# A nanobody against ribosomal protein L22

The target is 50S ribosomal protein L22 from Candidatus Berkelbacteria, possibly a single domain of it, and the binder is a 113-residue nanobody. Structures and outcomes alike are computed: each effect comes from comparing predicted interfaces, and nothing is measured.

Target sequence: MKTINITKRYAKIAPRKIRIVGYEIKYLTIEKAQRKLFLIKKYGARILEKMLSNGINILNEKNLEKNDFVISAIRADQGPALKRHIPRSRGRTSPLKKFQSHITIELSKK

Starting binder: QVQLQESGGGLVQAGGSLRLSCAASGNISSNDDFGWYRQAPGKEREFVAAIFDGGQPHYADSVKGRFTISRDNAKNTVYLQMNSLKPEDTAVYYCASFAFAYWGQGTQVTVSS

Backbone model:
């Protein structure tokens, strides 16, 4: 059984925002997942689209047919938070945390 | 070992309601997300609903407004309230634990027209 993992570290998105898109494409074929991601109007869908394209490139390099594979897992783990400051008034700033994710897509043969 | 047991399926007329339950036992993760998937004969398994460890739900567009997912952490149980059922909802419904990649055995929902 062949399994291909695609990982993106330090994605600028909260893990839950990836998970809501990931749950919708899990267990779909690559082609169905691409179609569904195109229709989803969330930033997480754009990230997953790119990652899936990278996965297709890996499959092509290994002479594997993408139609033989399904999305068997999508994980989004919390990465380090980015600390930022937003100007509020003259001479003052407000702290802002921006969460990041480490995202893994697993492709497994049917 | 985590065990998931679906219940509550059955035969119902279009427009009717069913409530599915998913009881989790064993080494249950309180931080896990749970969800429901369904599979009709000859079709790929599709997402229905998920509920996050904090209680926030997410729904597929095809069921939004008709289905409600909830969880009772004290009972380690996830529920799917299915209202306004349509024949297109006919499928085997599976409960899933996302942290452990576990599936229940499924419960059949049949919606007659």
């Amino acid at each position: 059984m062949k399994t291909i993992n695609i990982t993106k570290r330090y994605a600028k998105i909260a893990p839950r925002k990836i998970r809501i898109v990931g749950y919708e494409i899990k267990y779909l074929t690559i082609e169905k997942a691409q179609r569904k991601l195109f229709l989803i109007k969330k930033y997480g869908a754009r990230i997953l689209e790119k990652m899936l394209s990278n996965g297709i490139n890996i499959l092509n390099e290994k002479n594997l047919e993408k139609n033989d594979f399904v999305i068997s897992a999508i994980r989004a783990d919390q990465g380090p938070a980015l600390k930022r400051h937003i100007p509020r008034s003259r001479g003052r700033t407000s702290p802002l945390k921006k969460f990041q994710s480490h995202i893994t897509i697993e492709l497994s043969k049917k | 070992q985590v065990q998931l047991q679906e219940s509550g399926g059955g035969l119902v007329q279009a427009g009717g309601s069913l409530r599915l339950s998913c009881a989790a036992s064993g080494n249950i993760s309180s931080n896990d997300d749970f969800g429901w998937y369904r599979q009709a004969p000859g079709k790929e398994r599709e997402f229905v609903a998920a509920i996050f460890d904090g209680g926030q739900p997410h729904y597929a567009d095809s069921v939004k407004g008709r289905f409600t997912i909830s969880r009772d952490n004290a009972k380690n149980t996830v529920y799917l309230q299915m209202n306004s059922l349509k024949p297109e909802d006919t499928a085997v419904y599976y409960c899933a634990s996302f942290a452990f990649a576990y599936w229940g055995q499924g419960t059949q929902v049949t919606v007659s027209s």

Numbering runs sequentially along each chain rather than by an antibody scheme, and every change is to the binder.

The starting design lies against a target helix carrying Arg16, Arg19, Ile20, Tyr23 and Glu24. Binder Phe47, Ala50, Phe52 and Phe98 surround target Tyr23. In CDR1, Asp33 hydrogen-bonds to that tyrosine and forms a salt bridge with target Arg19. In CDR2, Asp53 and Gln56 meet target Arg16, while His58 spans target Ile20 and Glu24. Framework Tyr37 and Trp103 rest on target Tyr27, and framework Glu44 pairs with target Lys32.

## The pocket around target Tyr23

Variant 1 combines Asp33Gln, Phe52Leu, Tyr59Leu and Phe98Tyr, and our calculations indicate that it disfavors complex formation. No reliable pose emerges. Gln33 removes the charge that paired with target Arg19, and Leu52 shrinks a side chain lying across the helix; either may contribute.

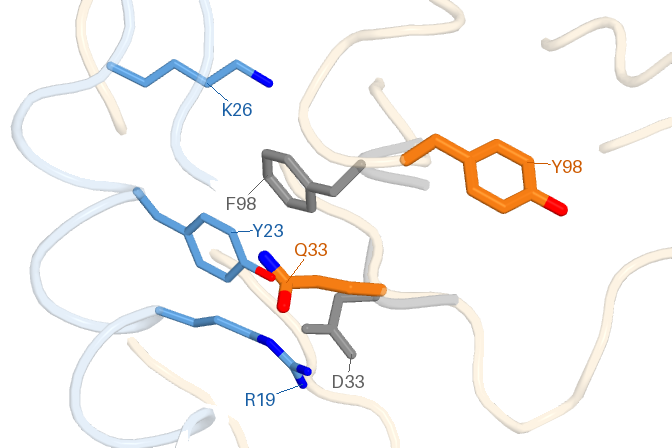
Phe98Tyr and Asp33Gln overlaid on the baseline pose near target Arg19, Tyr23 and Lys26, with old side chains gray, new ones orange and target residues blue. In every panel, a dashed line is a polar contact in that particular model; the description keeps to bonds found in a majority of the models.

Following Asp33Tyr, Ala50Val, Phe52Asp and Tyr59His in variant 2, predicted affinity decreases. The placement is again uncertain. Aspartate is a poor chemical substitute for a ring that covered target Ile20 and Tyr23, and position 33 loses its charge.

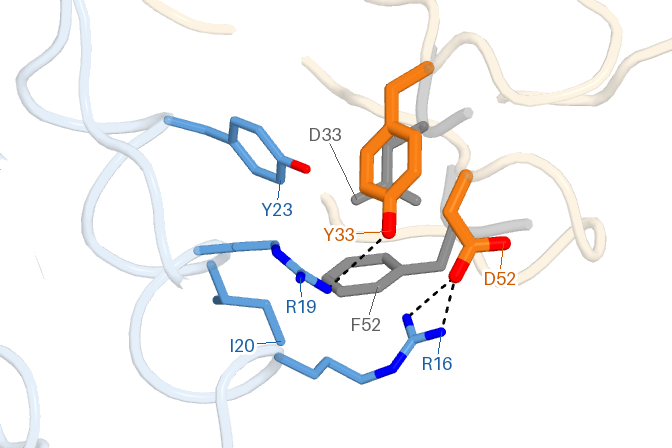
Phe52Asp and Asp33Tyr with target Arg16, Arg19, Ile20 and Tyr23.

Under Asp33Trp and His58Leu in variant 3, modelled affinity goes down. The binder finds no settled position. Neither hydrophobic replacement can reproduce the old polar links, Asp33 to target Arg19 and His58 to target Glu24.

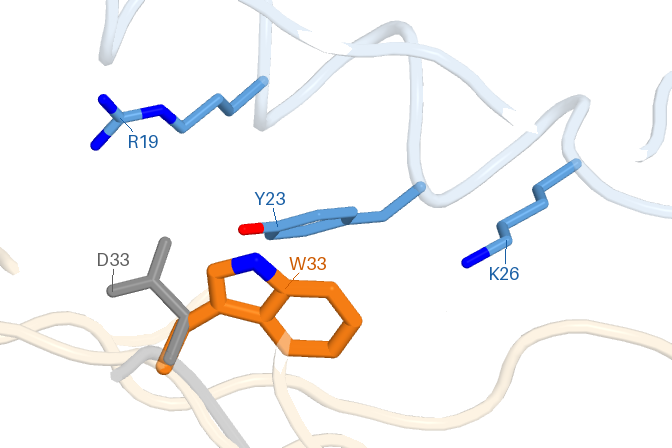
Asp33Trp overlaid on the baseline pose near target Arg19, Tyr23 and Lys26.

## CDR3 and the target loop at Lys26

Variant 4, Gln56Asp with Phe98Tyr, is calculated to disfavor the complex. The shorter Asp56 might miss target Arg16, and Tyr98 adds a hydroxyl where a plain ring packed on target Tyr23. Without a trustworthy pose, both ideas remain guesses.

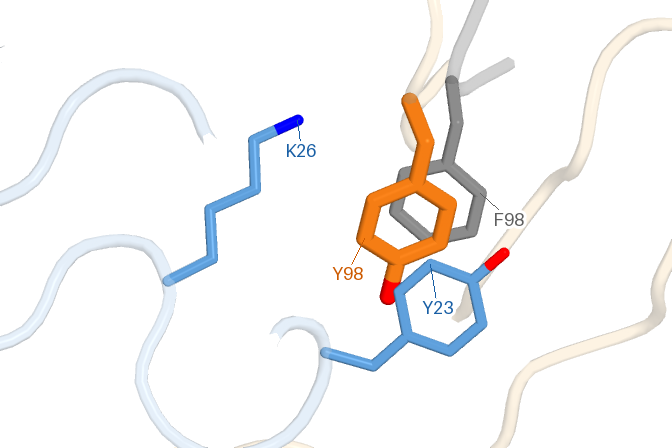
Phe98Tyr with target Tyr23 and Lys26.

With Phe98Leu and Ala101Asp in variant 5, predicted affinity increases. Leu98 still packs on target Tyr23, and its backbone now hydrogen-bonds to target Lys26. Ala101 had no steady contact, whereas Asp101 forms a salt bridge with Lys26 and a hydrogen bond to target Tyr27. These added links plausibly explain the gain, and both changes enter the baseline.

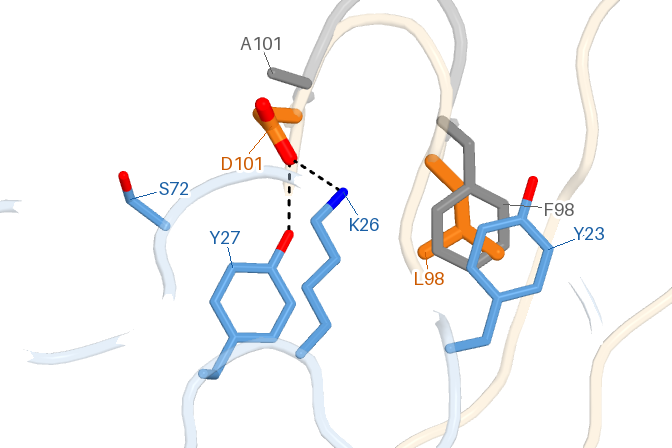
Phe98Leu and Ala101Asp with target Tyr23, Lys26, Tyr27 and Ser72.

Under Gln56Glu and Leu98Phe in variant 6, computed affinity goes down. Glu56 turns a hydrogen bond with target Arg16 into a salt bridge, while Phe98 packs on target Tyr23 and Lys26 but loses the backbone bond to Lys26. That mixed exchange does not clearly explain the decline.

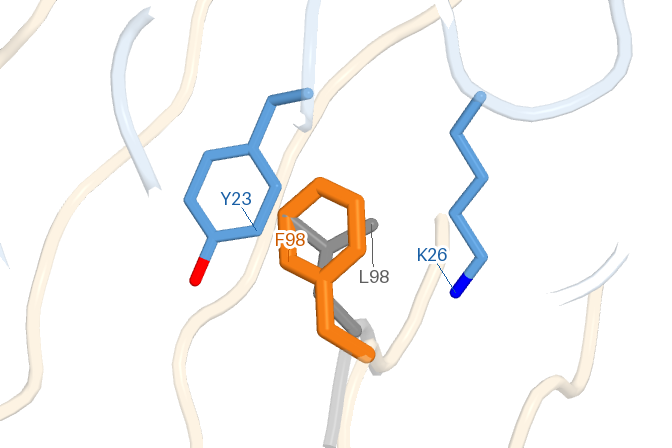
Leu98Phe with target Tyr23 and Lys26.

## The target arginines and neighboring contacts

Our calculations find variant 7, Phe52Leu with Asp53Arg, roughly neutral toward complex formation. Leu52 keeps target Arg16 and Ile20 but no longer reaches Arg19 or Tyr23. Arg53 gives up the salt bridge to Arg16 and sits near the like-charged Arg19. Binder His58 gains packing on target Glu24, while Ala50 and Leu98 each lose an interaction. The contacts would suggest a worse result, and the baseline stays.

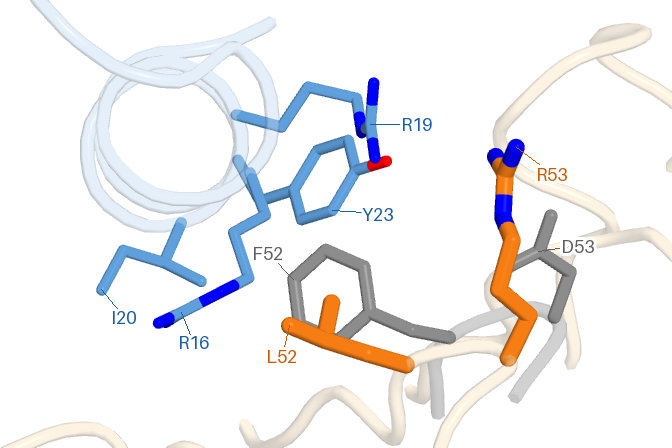
Phe52Leu and Asp53Arg with target Arg16, Arg19, Ile20 and Tyr23.

After Asp33Tyr, Gly54Ala and Leu98Glu in variant 8, predicted affinity decreases sharply. No dependable pose remains. In this baseline Asp33 and Leu98 both touch target Tyr23, so extra bulk at the first and a charge at the second could disturb that pocket.

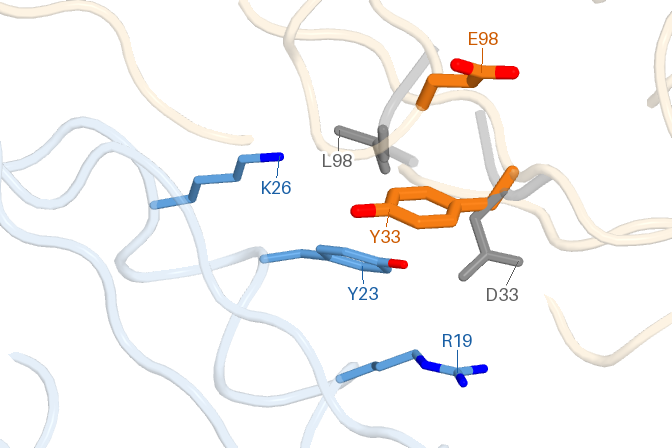
Asp33Tyr and Leu98Glu overlaid on the baseline pose near target Arg19, Tyr23 and Lys26.

Under Gln56Asn and Asp101Gln in variant 9, modelled affinity goes down steeply. The pose becomes uncertain. Neutral Gln101 cannot keep the salt bridge to target Lys26, and Asn56 may be too short for the hydrogen bond to target Arg16.

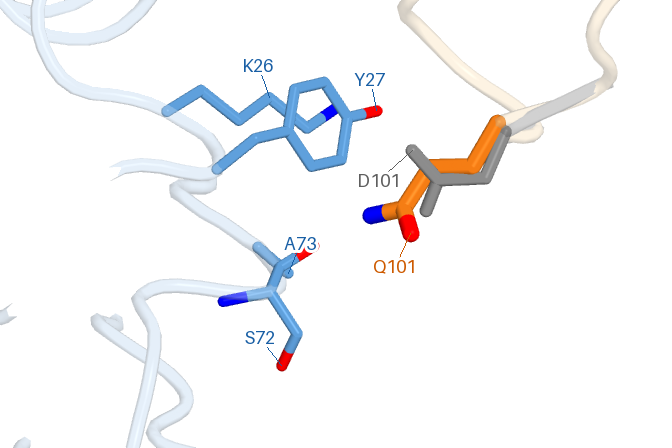
Asp101Gln overlaid on the baseline pose near target Lys26, Tyr27, Ser72 and Ala73.

Variant 10, Asp33Thr with Gln56Glu, is calculated to strongly disfavor the complex. It yields no convincing placement. Glu56 was compatible with a defined pose in variant 6, which casts some suspicion on Thr33, a branched, neutral replacement for the carboxylate bonded to target Tyr23.

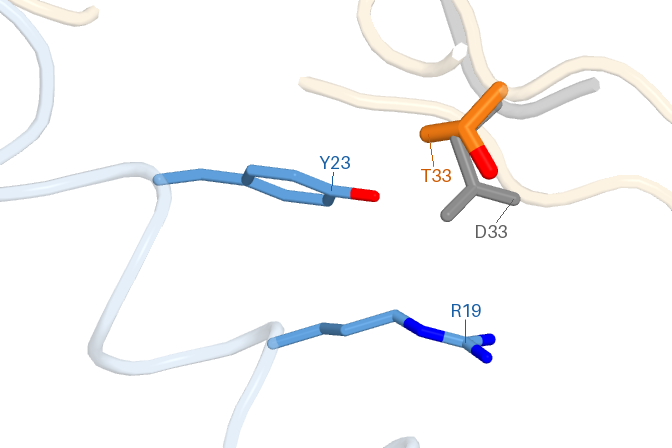
Asp33Thr overlaid on the baseline pose near target Arg19 and Tyr23.

Following Asp33Gln, Leu98Arg and Asp101Asn in variant 11, predicted affinity decreases greatly. The binder has no clear position. Removing two acids and adding an arginine probably suits this surface poorly, since target Arg19 and Lys26 are already positive.

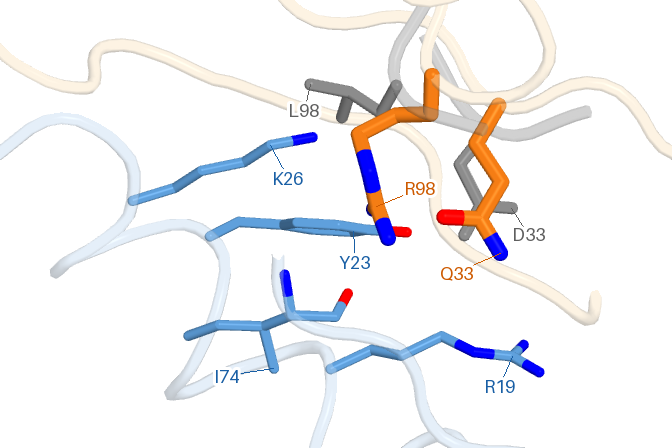
Leu98Arg and Asp33Gln overlaid on the baseline pose near target Arg19, Tyr23, Lys26 and Ile74.

Under Asp53Pro and Tyr59Asp in variant 12, computed affinity goes up. Pro53 only grazes target Arg16, where aspartate made a salt bridge, and position 59 has no steady contact before or after. Binder Leu98 also loses its backbone bond to target Lys26. The contacts do not explain the gain, though proline might stiffen CDR2. Both changes are carried forward.

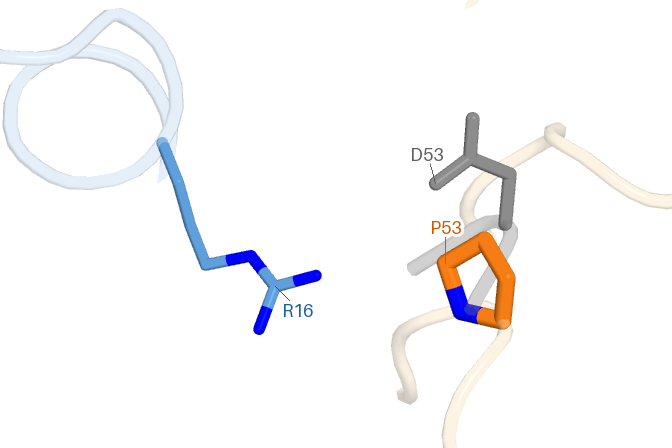
Asp53Pro with target Arg16.

Our calculations indicate that variant 13, with Asp33Glu, Gln56Glu and Ala99Leu, favors complex formation. Glu33 keeps the hydrogen bond to target Tyr23 and adds a salt bridge to Arg19, which the baseline's shorter aspartate was no longer making. Leu99 packs on the same arginine, where alanine had no lasting contact. Glu56 loses the hydrogen bond to target Arg16, so the benefit probably lies around Arg19. All three join the baseline.

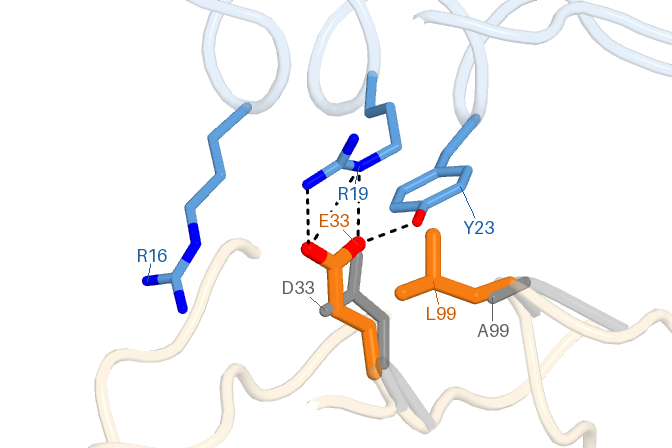
Asp33Glu and Ala99Leu with target Arg16, Arg19 and Tyr23.

## The binder face over target Ile20 and Glu24

With Glu33Asp, Phe52Leu, His58Tyr and Leu98Asn in variant 14, predicted affinity decreases sharply. No pose is well supported. The changes shorten the acid facing target Arg19, alter the residues covering Ile20 and put a polar group against Tyr23, so the cause cannot be singled out.

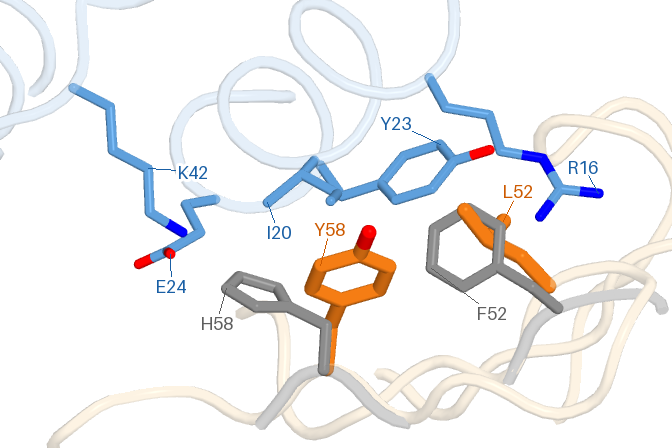
His58Tyr and Phe52Leu overlaid on the baseline pose near target Arg16, Ile20, Tyr23, Glu24 and Lys42.

Under His58Pro and Leu98Tyr in variant 15, modelled affinity goes far down. The placement is unresolved. Proline cannot donate histidine's hydrogen bond to target Glu24 and may distort the strand, while Tyr98 brings a larger, more polar group to target Tyr23.

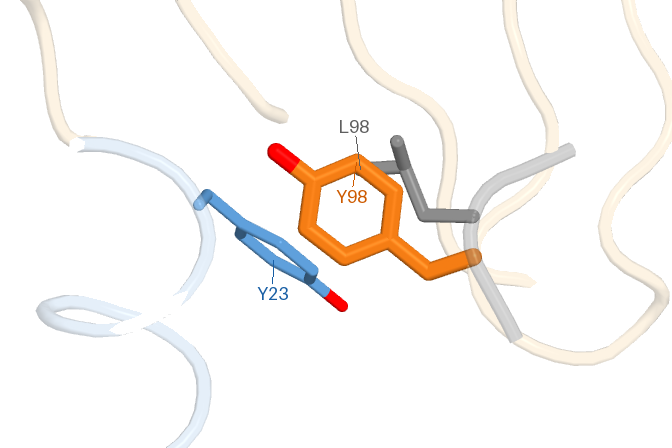
Leu98Tyr overlaid on the baseline pose near target Tyr23.

Variant 16, Asn31Asp with His58Glu, is calculated to strongly disfavor the complex. It too lacks a reliable pose. Asn31 had no steady contact, so the likelier cause is Glu58, which would set an acid against target Glu24 in place of a hydrogen-bond partner.

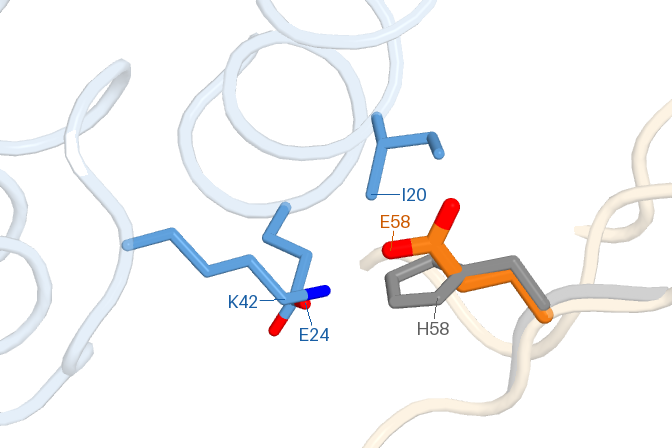
His58Glu overlaid on the baseline pose near target Ile20, Glu24 and Lys42.

## CDR2 and CDR3 along the helix

Following Phe52Leu, Pro53Gly, Gly55Asp and Phe100Tyr in variant 17, predicted affinity decreases. Leu52 covers target Arg16 and Ile20 as phenylalanine did, Gly53 gains a backbone hydrogen bond to Arg16, and positions 55 and 100 still make no steady contact. The contacts do not account for the loss; a more flexible CDR2 is one possibility.

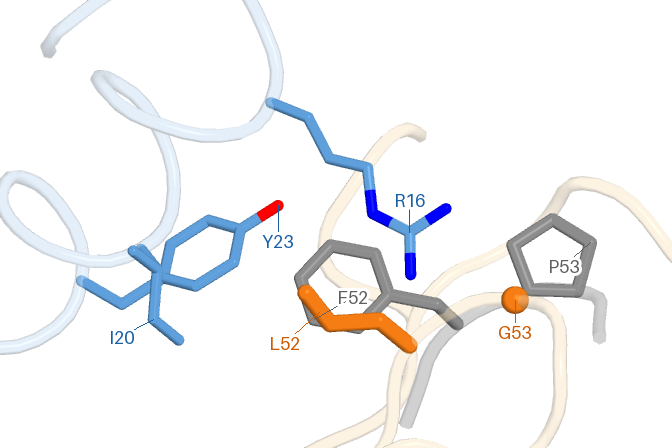
Phe52Leu and Pro53Gly with target Arg16, Ile20 and Tyr23.

Under Ala50Val, Pro57Thr, Leu98Phe and Phe100Lys in variant 18, computed affinity goes up. Val50 and Phe98 pack on target Tyr23 like their predecessors, but may fill the space more fully. Positions 57 and 100 remain without steady contacts, and the backbone of binder Pro53 gains a hydrogen bond to target Arg16. Leu98Phe was also part of the decline in variant 6, so its value may depend on its neighbors. All four changes enter the baseline.

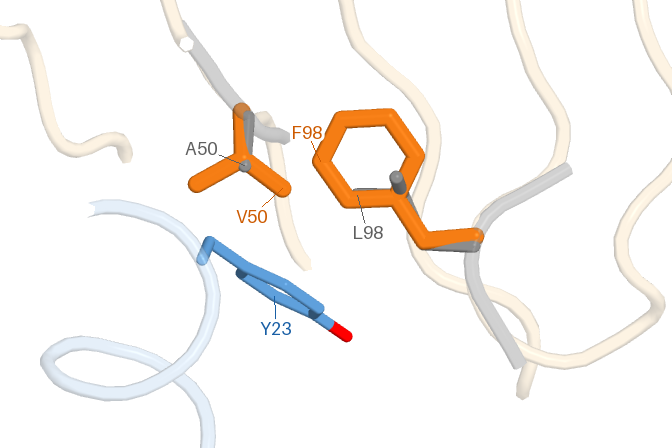
Ala50Val and Leu98Phe with target Tyr23.

Our calculations indicate that variant 19, with Phe52Lys, Glu56Asp and Phe98Tyr, disfavors complex formation. Lys52 merely brushes target Arg16 and Tyr23 and leaves Ile20, all of which the ring covered. Asp56 loses the salt bridge to Arg16 that Glu56 makes in this baseline. Binder Glu33 also lets go of target Arg19, and binder Arg45 of target Tyr27. These losses apparently outweigh new contacts from Tyr98 to target Lys26, His58 to target Tyr23 and Asp101 to target Tyr27.

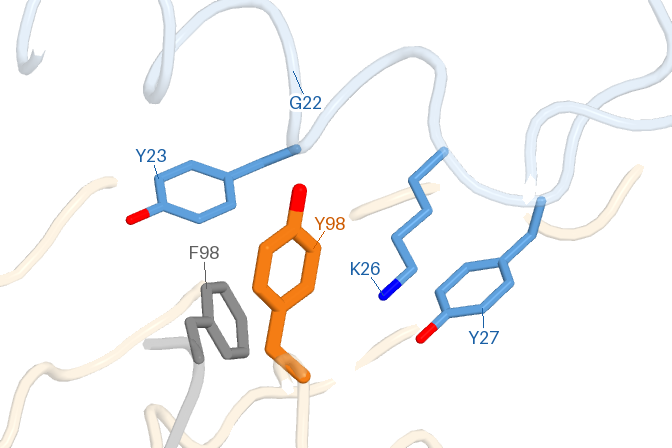
Phe98Tyr with target Gly22, Tyr23, Lys26 and Tyr27.

## What the target asks of a binder

Variant 18 is the best design overall, with a confidently modelled interface and predicted binding far better than the start. It carries Asp33Glu, Ala50Val, Asp53Pro, Gln56Glu, Pro57Thr, Tyr59Asp, Ala99Leu, Phe100Lys and Ala101Asp, with position 98 back at phenylalanine.

Final binder: QVQLQESGGGLVQAGGSLRLSCAASGNISSNDEFGWYRQAPGKEREFVAVIFPGGETHDADSVKGRFTISRDNAKNTVYLQMNSLKPEDTAVYYCASFLKDYWGQGTQVTVSS

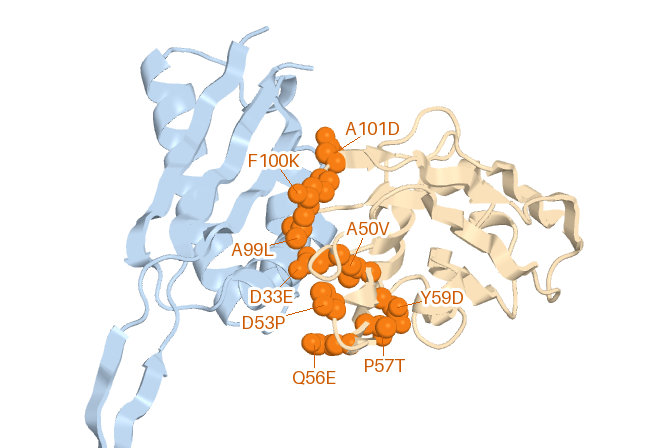
The whole final complex, with the target pale blue, the binder pale orange and side chains that differ from the start as orange spheres.

Because changes always come in groups, the preferences at single positions are inferences. The predictions favor a hydrophobic pocket around target Tyr23, built from binder Phe47, Val50, Phe52 and phenylalanine or leucine at 98. They favor acids long enough to reach the target arginines: Glu33 for Arg19, with Leu99 packed alongside, and Glu56 for Arg16, next to the backbone of Pro53.

Binder His58 suits target Ile20 and Glu24 by combining packing with a hydrogen bond, and every variant replacing it loses a reliable pose. The framework also contributes, with Tyr37, Arg45 and Trp103 on target Tyr27 and Glu44 paired with target Lys32. Asp101 reaches target Lys26 when introduced, though it is not among the final contacts.

The predictions argue against neutral or bulky residues at 33, charged residues at 52, polar or charged residues at 98, including tyrosine, and an acid at 58 facing target Glu24.